A nanobody against bacterial arsenate reductase

Let's begin with a serine. It sits at the end of a helix in our target, bacterial arsenate reductase, and small as it is, two loops of our nanobody meet on it. Every structure and every effect on binding here comes from computation, not experiment.

Here is the target: MPQVQFIHYPKCSTCRNAKKYIESKGFQVQERHIVDEPLNKQELRDLIAKSGLDIRKWFNTSGQKYRELGLKDKIGSMSEDELITLLVSDGMLVKRPVIRYGDRVTVGFKQEAVDQVLQA

And here is the starting binder, our first baseline: QGQLVESGGGLVQPGGSLRLSCADAGDPSTIIDMAWYRQAPGKERELVARILIFGLIDYADFVKGRFTISRDNAKSTLYLQMNSLKPEDTAMYYCARRSFIDSLGRVRDYWGQGTRVTVSA

This is the structural model for those sequences.
């Protein structure tokens, strides 16, 4: 069975829905808890590069920690190194789920984006 | 690496002020954030204030503008200016630092021994 790396917060309904969708397509998920098994700096850089997304898309903008730090007004002026440091500092700042298959990565659950990641 | 030494605690009357200091011997290039925590008798340790290395600040709700966290990079010292002190602020205050410990960017927590603050009528 082909395996998909699935970095998530298990109590998140979006993550549960994404997992069910991936499994419905015949894939097995290899789960990693975004808080209990945090991503290090090197892992984040690699995943972000593979996603082709701007690093700012990797932030959980609906999250309480994002609001508490006032990041909406600050994120546009921060350097990549500062943004990576933030993402390492608290897994709850990372947009979830993070889905990887081979060299393709997406964050969050949009069916079209997930379909593109799962495409052989 | 990274010994944290707090100072500046003491006995003060309600409404008074104290300035806590935390000397940090760690490598500043590895720091993610620094913070003050407190623990009152019979309670769990709780965050008071956190400052990320690039200046983002997070205060606990109970601070309500009474405390100010700051860092002097030249002196490698973290401060907590505490104004309008109340009896419920009585606690042991701890300095903490999170740092990268290797080239992979793994993280470790470091704690000081604490400094006591007592606010009594």
């Amino acid at each position: 069975m082909p395996q998909v790396q699935f970095i998530h917060y298990p109590k998140c309904s979006t993550c549960r829905n994404a997992k069910k969708y991936i499994e419905s397509k015949g894939f097995q998920v290899q789960e990693r808890h975004i808080v209990d098994e945090p991503l290090n700096k090197q892992e984040l850089r690699d995943l972000i590069a593979k996603s082709g997304l701007d690093i700012r898309k990797w932030f959980n903008t609906s999250g309480q920690k994002y609001r508490e730090l006032g990041l909406k007004d600050k994120i546009g002026s921060m350097s990549e190194d500062e943004l990576i440091t933030l993402l390492v500092s608290d897994g709850m700042l990372v947009k979830r789920p993070v889905i990887r298959y081979g060299d393709r990565v997406t964050v969050g659950f949009k069916q079209e984006a997930v379909d593109q990641v799962l495409q052989a | 690496q990274g010994q944290l030494v707090e100072s500046g605690g003491g006995l003060v009357q309600p409404g008074g002020s104290l300035r806590l200091s935390c000397a940090d011997a760690g490598d500043p290039s590895t720091i993610i954030d620094m913070a003050w925590y407190r623990q009152a008798p019979g309670k769990e340790r709780e965050l008071v204030a956190r400052i990320l290395i690039f200046g983002l600040i997070d205060y606990a709700d109970f601070v309500k503008g009474r405390f100010t966290i700051s860092r002097d990079n030249a002196k490698s010292t973290l401060y907590l200016q505490m104004n309008s002190l109340k009896p419920e602020d009585t606690a042991m205050y701890y300095c903490a630092r999170r740092s990268f410990i290797d080239s992979l960017g793994r993280v470790r927590d470091y704690w000081g021994q604490g400094t006591r603050v007592t606010v009594s009528a």

Numbering runs sequentially along each chain, with no antibody scheme. Our serine is target Ser89, touched by the binder's CDR1 and CDR3, while CDR2 lies against target Lys74, Met78 and Leu86.

Mutant 1. We start in CDR1 with Asp33→Tyr, where the aspartate has no steady partner. Given this mutation, the binder is predicted to bind better. The tyrosine rests on target Ser89, binder Arg50 gains a salt bridge to target Asp90, and binder Gly105 gains a backbone hydrogen bond to target Lys41. These gains may outweigh some packing lost elsewhere. We keep Tyr33.

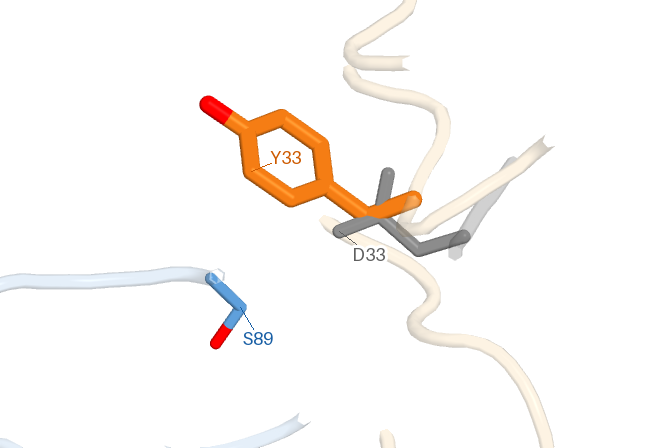
Asp33→Tyr beside target Ser89, with the old side chain gray, the new one orange and the target blue. In every panel, a dashed line is a polar contact in that particular model; the text follows the consensus of the predictions, so the two can differ.

Mutant 2. Leu56→Asp changes a CDR2 leucine that lies against target Leu71, Lys74 and Leu86. Swapped into the baseline, it severely impairs predicted binding. No reliable pose emerges, probably because a charge is costly to bury in this greasy patch. Leu56 stays.

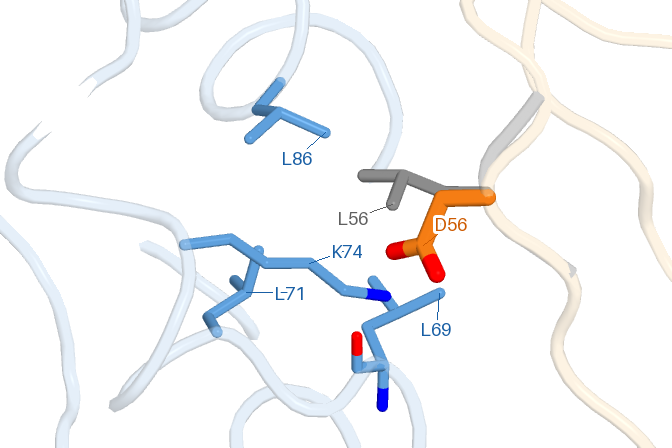
Leu56→Asp, overlaid on the baseline pose, with target Leu69, Leu71, Lys74 and Leu86.

Mutant 3. Now take Ile32→Tyr, in CDR1 against target Ser89, together with Leu56→Phe on that same patch. As far as predicted binding goes, the pair is highly detrimental, and we drop it. The binder cannot be placed with confidence; either ring may be too bulky.

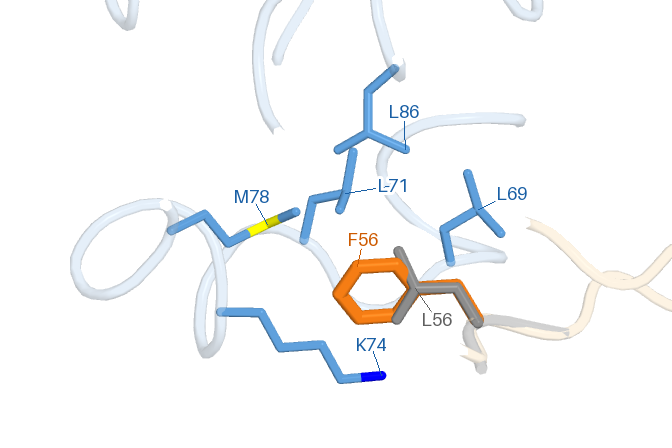
Leu56→Phe, overlaid on the baseline pose, with target Leu69, Leu71, Lys74, Met78 and Leu86.

Mutant 4. In CDR3 we pair Phe100→Trp with Arg106→Lys. The phenylalanine touches target Lys41, Thr85 and Val88, and the arginine touches target Asn40. The predicted outcome is a large loss of affinity, with no dependable pose. The larger ring may crowd its site, but we cannot separate the mutations, and neither is kept.

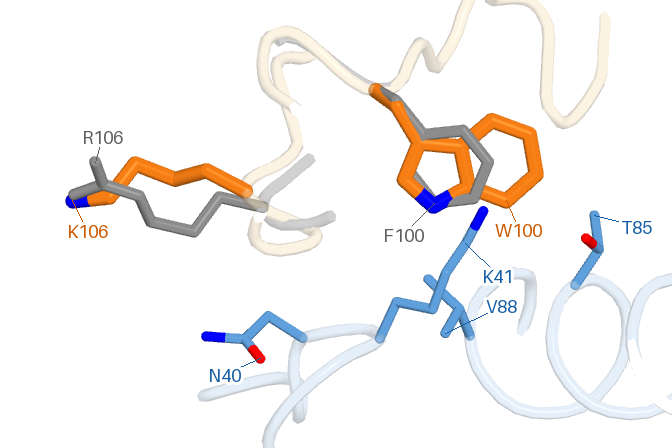
Phe100→Trp and Arg106→Lys, overlaid on the baseline pose, with target Asn40, Lys41, Thr85 and Val88.

Mutant 5. Arg98→Glu comes with Arg106→Ser, both in CDR3. Arg98 hydrogen-bonds to the backbone of target Ser89, while Arg106 leans on target Asn40. Following these mutations, the modelled complex is far less stable, and its geometry uncertain. Glutamate cannot donate a hydrogen bond as arginine does, which may contribute. Both arginines remain.

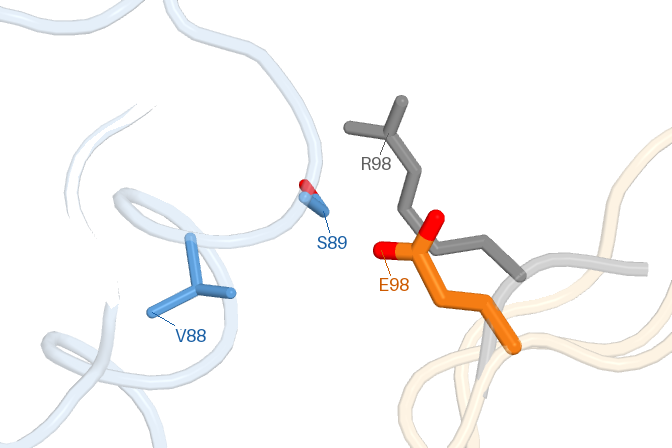
Arg98→Glu beside target Val88 and Ser89.

Mutant 6. Asp58→Arg reverses a CDR2 charge. The aspartate forms a salt bridge with target Lys65 and touches Leu69, but also sits near the target's like-charged Glu68. Predicted binding with arginine worsens sharply, leaving no trustworthy pose. Plausibly, pairing with Lys65 matters more than relieving repulsion from Glu68. Asp58 stays.

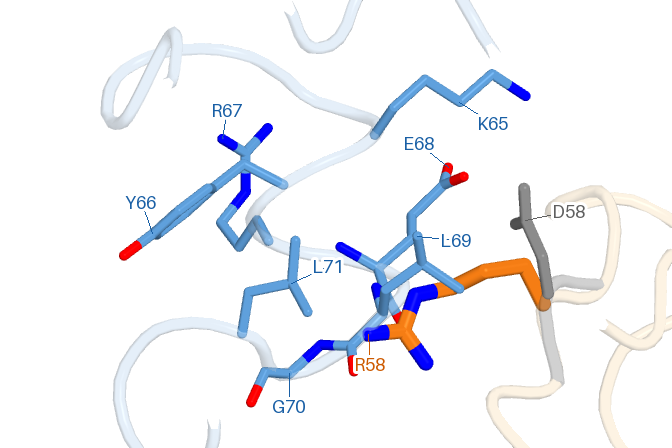
Asp58→Arg, overlaid on the baseline pose, with target Lys65 through Leu71.

Mutant 7. Next come Ile32→Asn and, in CDR3, Leu104→Val. The isoleucine touches target Ser89; the leucine touches target Gln42 and bonds backbone to backbone with Lys41 and Gln42. If the binder is given both, it is expected to bind far better. Asn32 keeps the serine contact and adds a hydrogen bond to the backbone of target Thr85, while Val104 preserves the leucine's contacts. Binder Ile53 now reaches target Glu82, and binder Arg98 bonds to the backbone of target Val88. The loops may be better seated, though neither mutation can claim the credit alone. Both join the baseline.

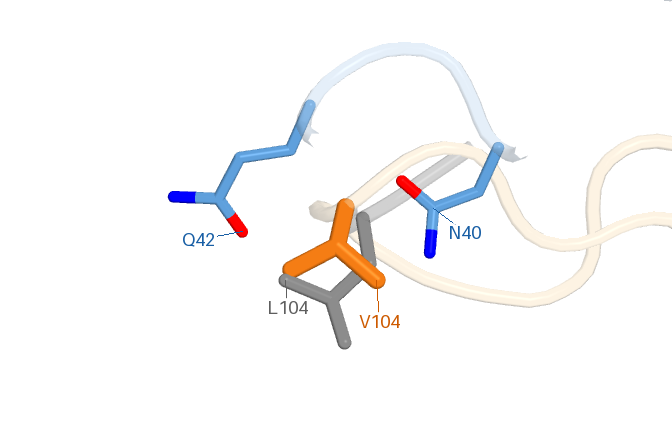
Leu104→Val beside target Asn40 and Gln42.

Mutant 8. Asn32→Tyr replaces that asparagine at target Thr85 and Ser89. Introduced into the baseline, it is predicted to impair binding greatly, so we pass over it. No convincing pose appears, as with the earlier tyrosine here, suggesting too little room for a ring.

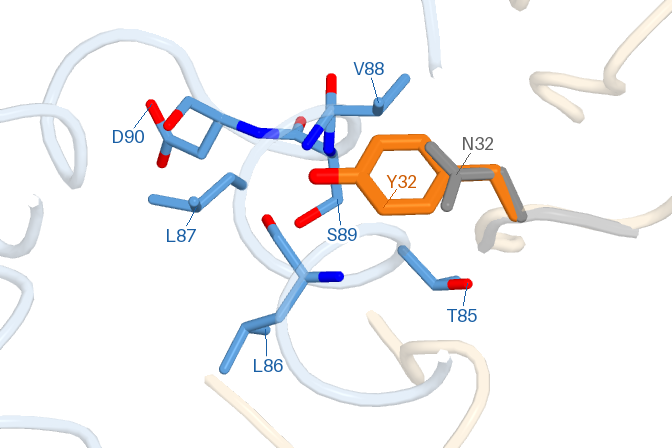
Asn32→Tyr, overlaid on the baseline pose, with target Thr85 through Asp90.

Mutant 9. Arg106→Asn changes the residue resting on target Asn40. For predicted binding, it is about neutral. The asparagine adds a hydrogen bond to Asn40, but binder Arg98 loses its bond to target Ser89, and binder Val107 leaves target Pro38 and Val88. Gains and losses may cancel. The baseline keeps Arg106.

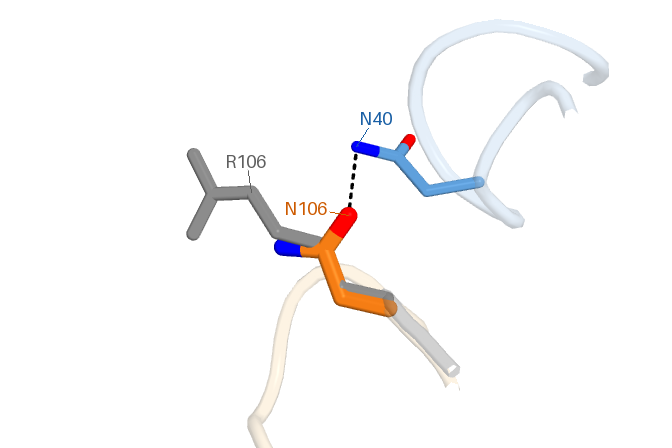
Arg106→Asn beside target Asn40.

Mutant 10. Consider Tyr33→His with Leu56→Gly. The tyrosine touches target Ser89, and the leucine sits among target Leu69, Leu71, Lys74 and Leu86. Here the prediction is a steep loss of affinity, without a clear pose. Stripping the side chain from the hydrophobic patch is a plausible cause, though histidine may contribute. We keep neither.

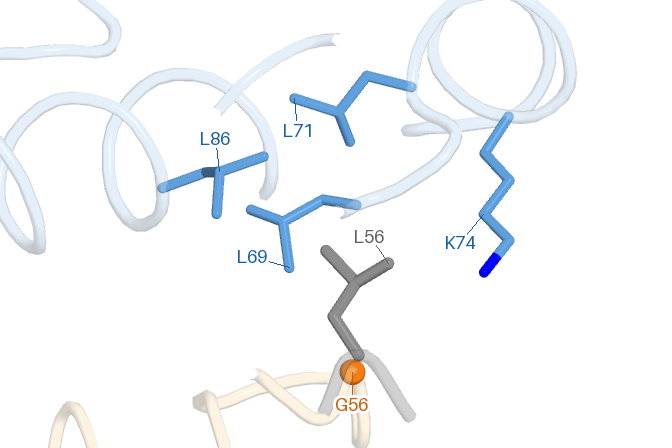
Leu56→Gly, overlaid on the baseline pose, with target Leu69, Leu71, Lys74 and Leu86.

Mutant 11. Phe100→Leu and Val104→His alter the ring on target Lys41, Thr85 and Val88 and the valine bonded to the backbone of target Lys41 and Gln42. After both mutations, the computed complex is much less stable, and we cannot trust any new contacts. Leucine may cover less surface, or histidine may disturb the backbone pairing. The baseline stands.

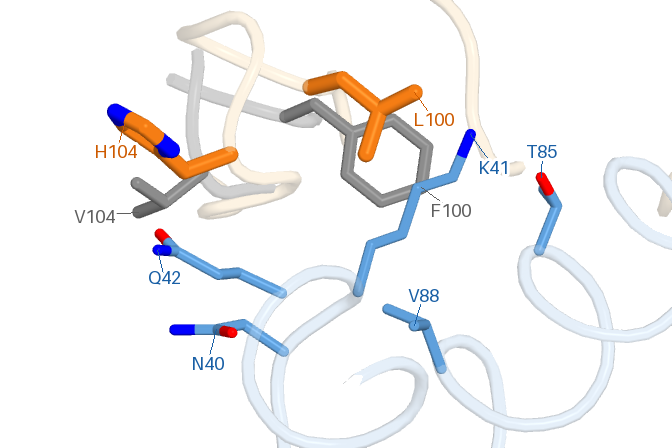
Val104→His and Phe100→Leu with target Asn40, Lys41, Gln42, Thr85 and Val88.

Mutant 12. Phe100→Asp, alone, puts an acid where the ring meets target Lys41, Thr85 and Val88. Binding is expected to worsen drastically, and the binder finds no definite placement. Even with a lysine nearby, this spot seems to want nonpolar packing. Phe100 stays.

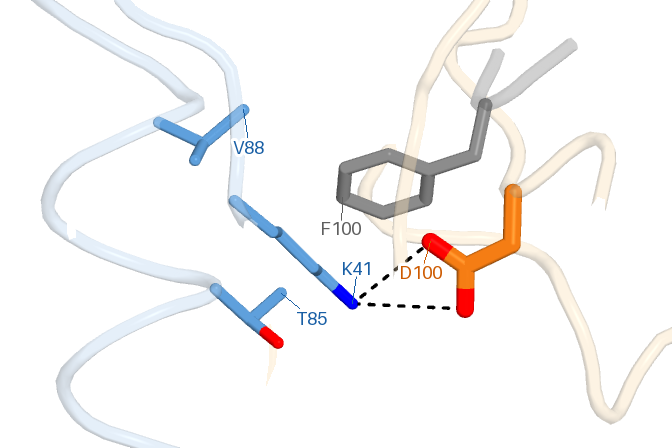
Phe100→Asp with target Lys41, Thr85 and Val88.

Mutant 13. Asn32→Leu exchanges the amide that bonds to target Thr85 and touches Ser89 for a similarly sized hydrocarbon. With this mutation, the binder is predicted to bind far worse. Leucine still touches Ser89, and binder Phe54 gains contact with Thr85, but the hydrogen bond goes, as do binder Asp58's salt bridge to target Lys65 and binder Ile53's contact with target Glu82. In this background, those combined losses may be responsible. We retain Asn32.

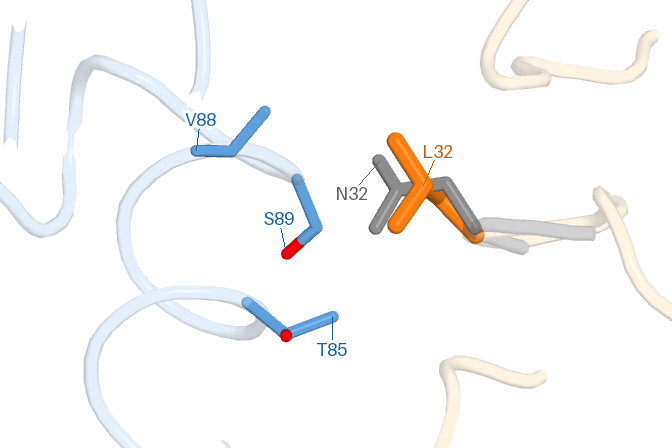
Asn32→Leu with target Thr85, Val88 and Ser89.

Mutant 14. Gly105→Leu adds a side chain where the CDR3 backbone bonds to that of target Lys41. Placed in the baseline, it badly impairs modelled binding and leaves the pose unresolved. The loop may need glycine's small size or its unusual backbone angles. Gly105 stays.

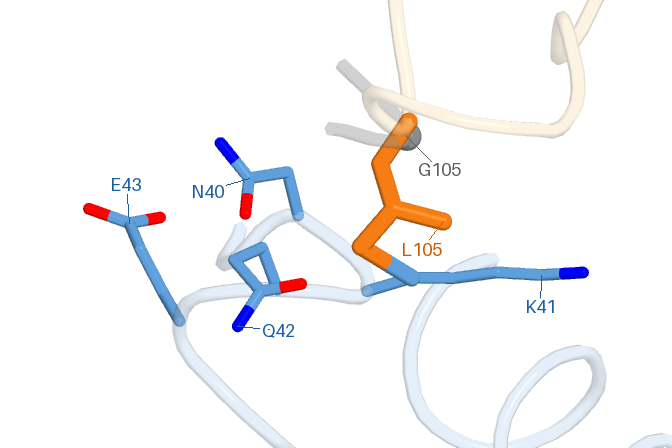
Gly105→Leu with target Asn40, Lys41, Gln42 and Glu43.

Mutant 15. Now we combine Asn32→Leu, at target Thr85 and Ser89, with Arg106→Asn, at target Asn40. As far as predicted binding goes, the combination is beneficial, although one mutation alone is very harmful and the other neutral. Leu32 touches Ser89, and Asn106 hydrogen-bonds to Asn40. This time the binder keeps both the Asp58 salt bridge and the Arg98 bond to Ser89, each lost in one of the single mutants. That may account for the rescue, though the contacts do not tell us why these positions cooperate. Both mutations enter the baseline.

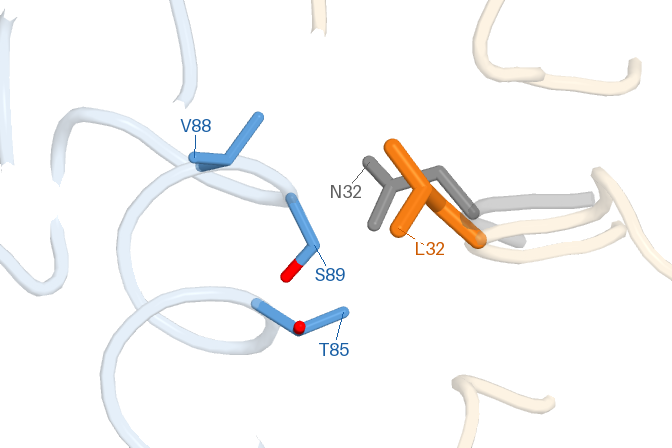
Asn32→Leu beside target Thr85, Val88 and Ser89.

Mutant 16. Arg50→Tyr replaces a CDR2 arginine that pairs with target Asp90 but lies near the target's positive Lys65. The predicted result is a major loss of affinity, with no credible pose. The salt bridge is probably worth more than the repulsion costs. Arg50 stays.

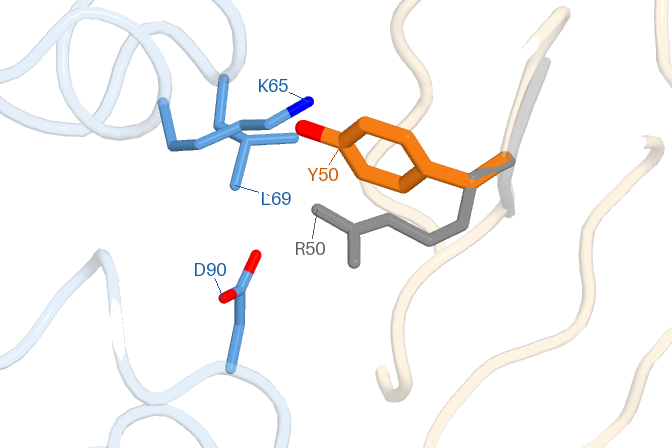
Arg50→Tyr, overlaid on the baseline pose, with target Lys65, Leu69 and Asp90.

So the best of our series is mutant 15, predicted to bind far better than the start. It carries Ile32→Leu, Asp33→Tyr, Leu104→Val and Arg106→Asn.

Here is its sequence: QGQLVESGGGLVQPGGSLRLSCADAGDPSTILYMAWYRQAPGKERELVARILIFGLIDYADFVKGRFTISRDNAKSTLYLQMNSLKPEDTAMYYCARRSFIDSVGNVRDYWGQGTRVTVSA

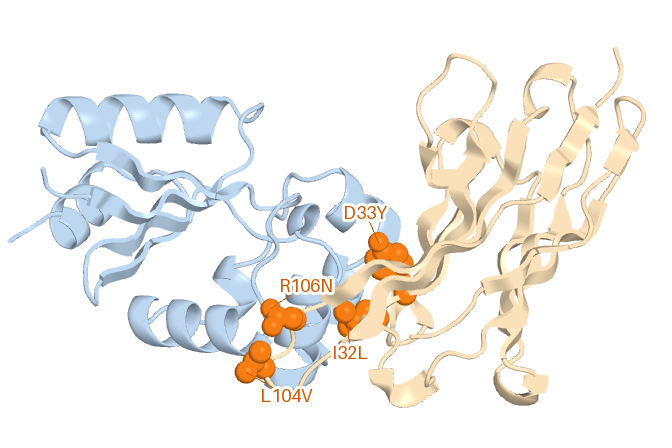
The whole final complex, target pale blue and binder pale orange, with side chains that differ from the start as orange spheres.

What does this target want from a binder? The predictions favor two hydrophobic anchors: binder Leu56 against target Leu71, Lys74 and Leu86, and binder Phe100 on target Thr85 and Val88. Around them, they favor complementary charges, with binder Arg50 facing target Asp90 and binder Asp58 facing target Lys65. In CDR3 they favor a hydrogen-bond donor, Arg98, at the backbone of target Ser89, and compact Val104 and Gly105 pairing with the target backbone around Lys41.

In CDR1, tyrosine is preferred to aspartate at 33, although it has no steady contact in the final model. Position 32 takes asparagine, or leucine when Asn106 accompanies it, so we should judge those two positions together. And the predictions steer us away from acids at the anchors, broken salt bridges, a tyrosine ring at 32 and bulk at 105.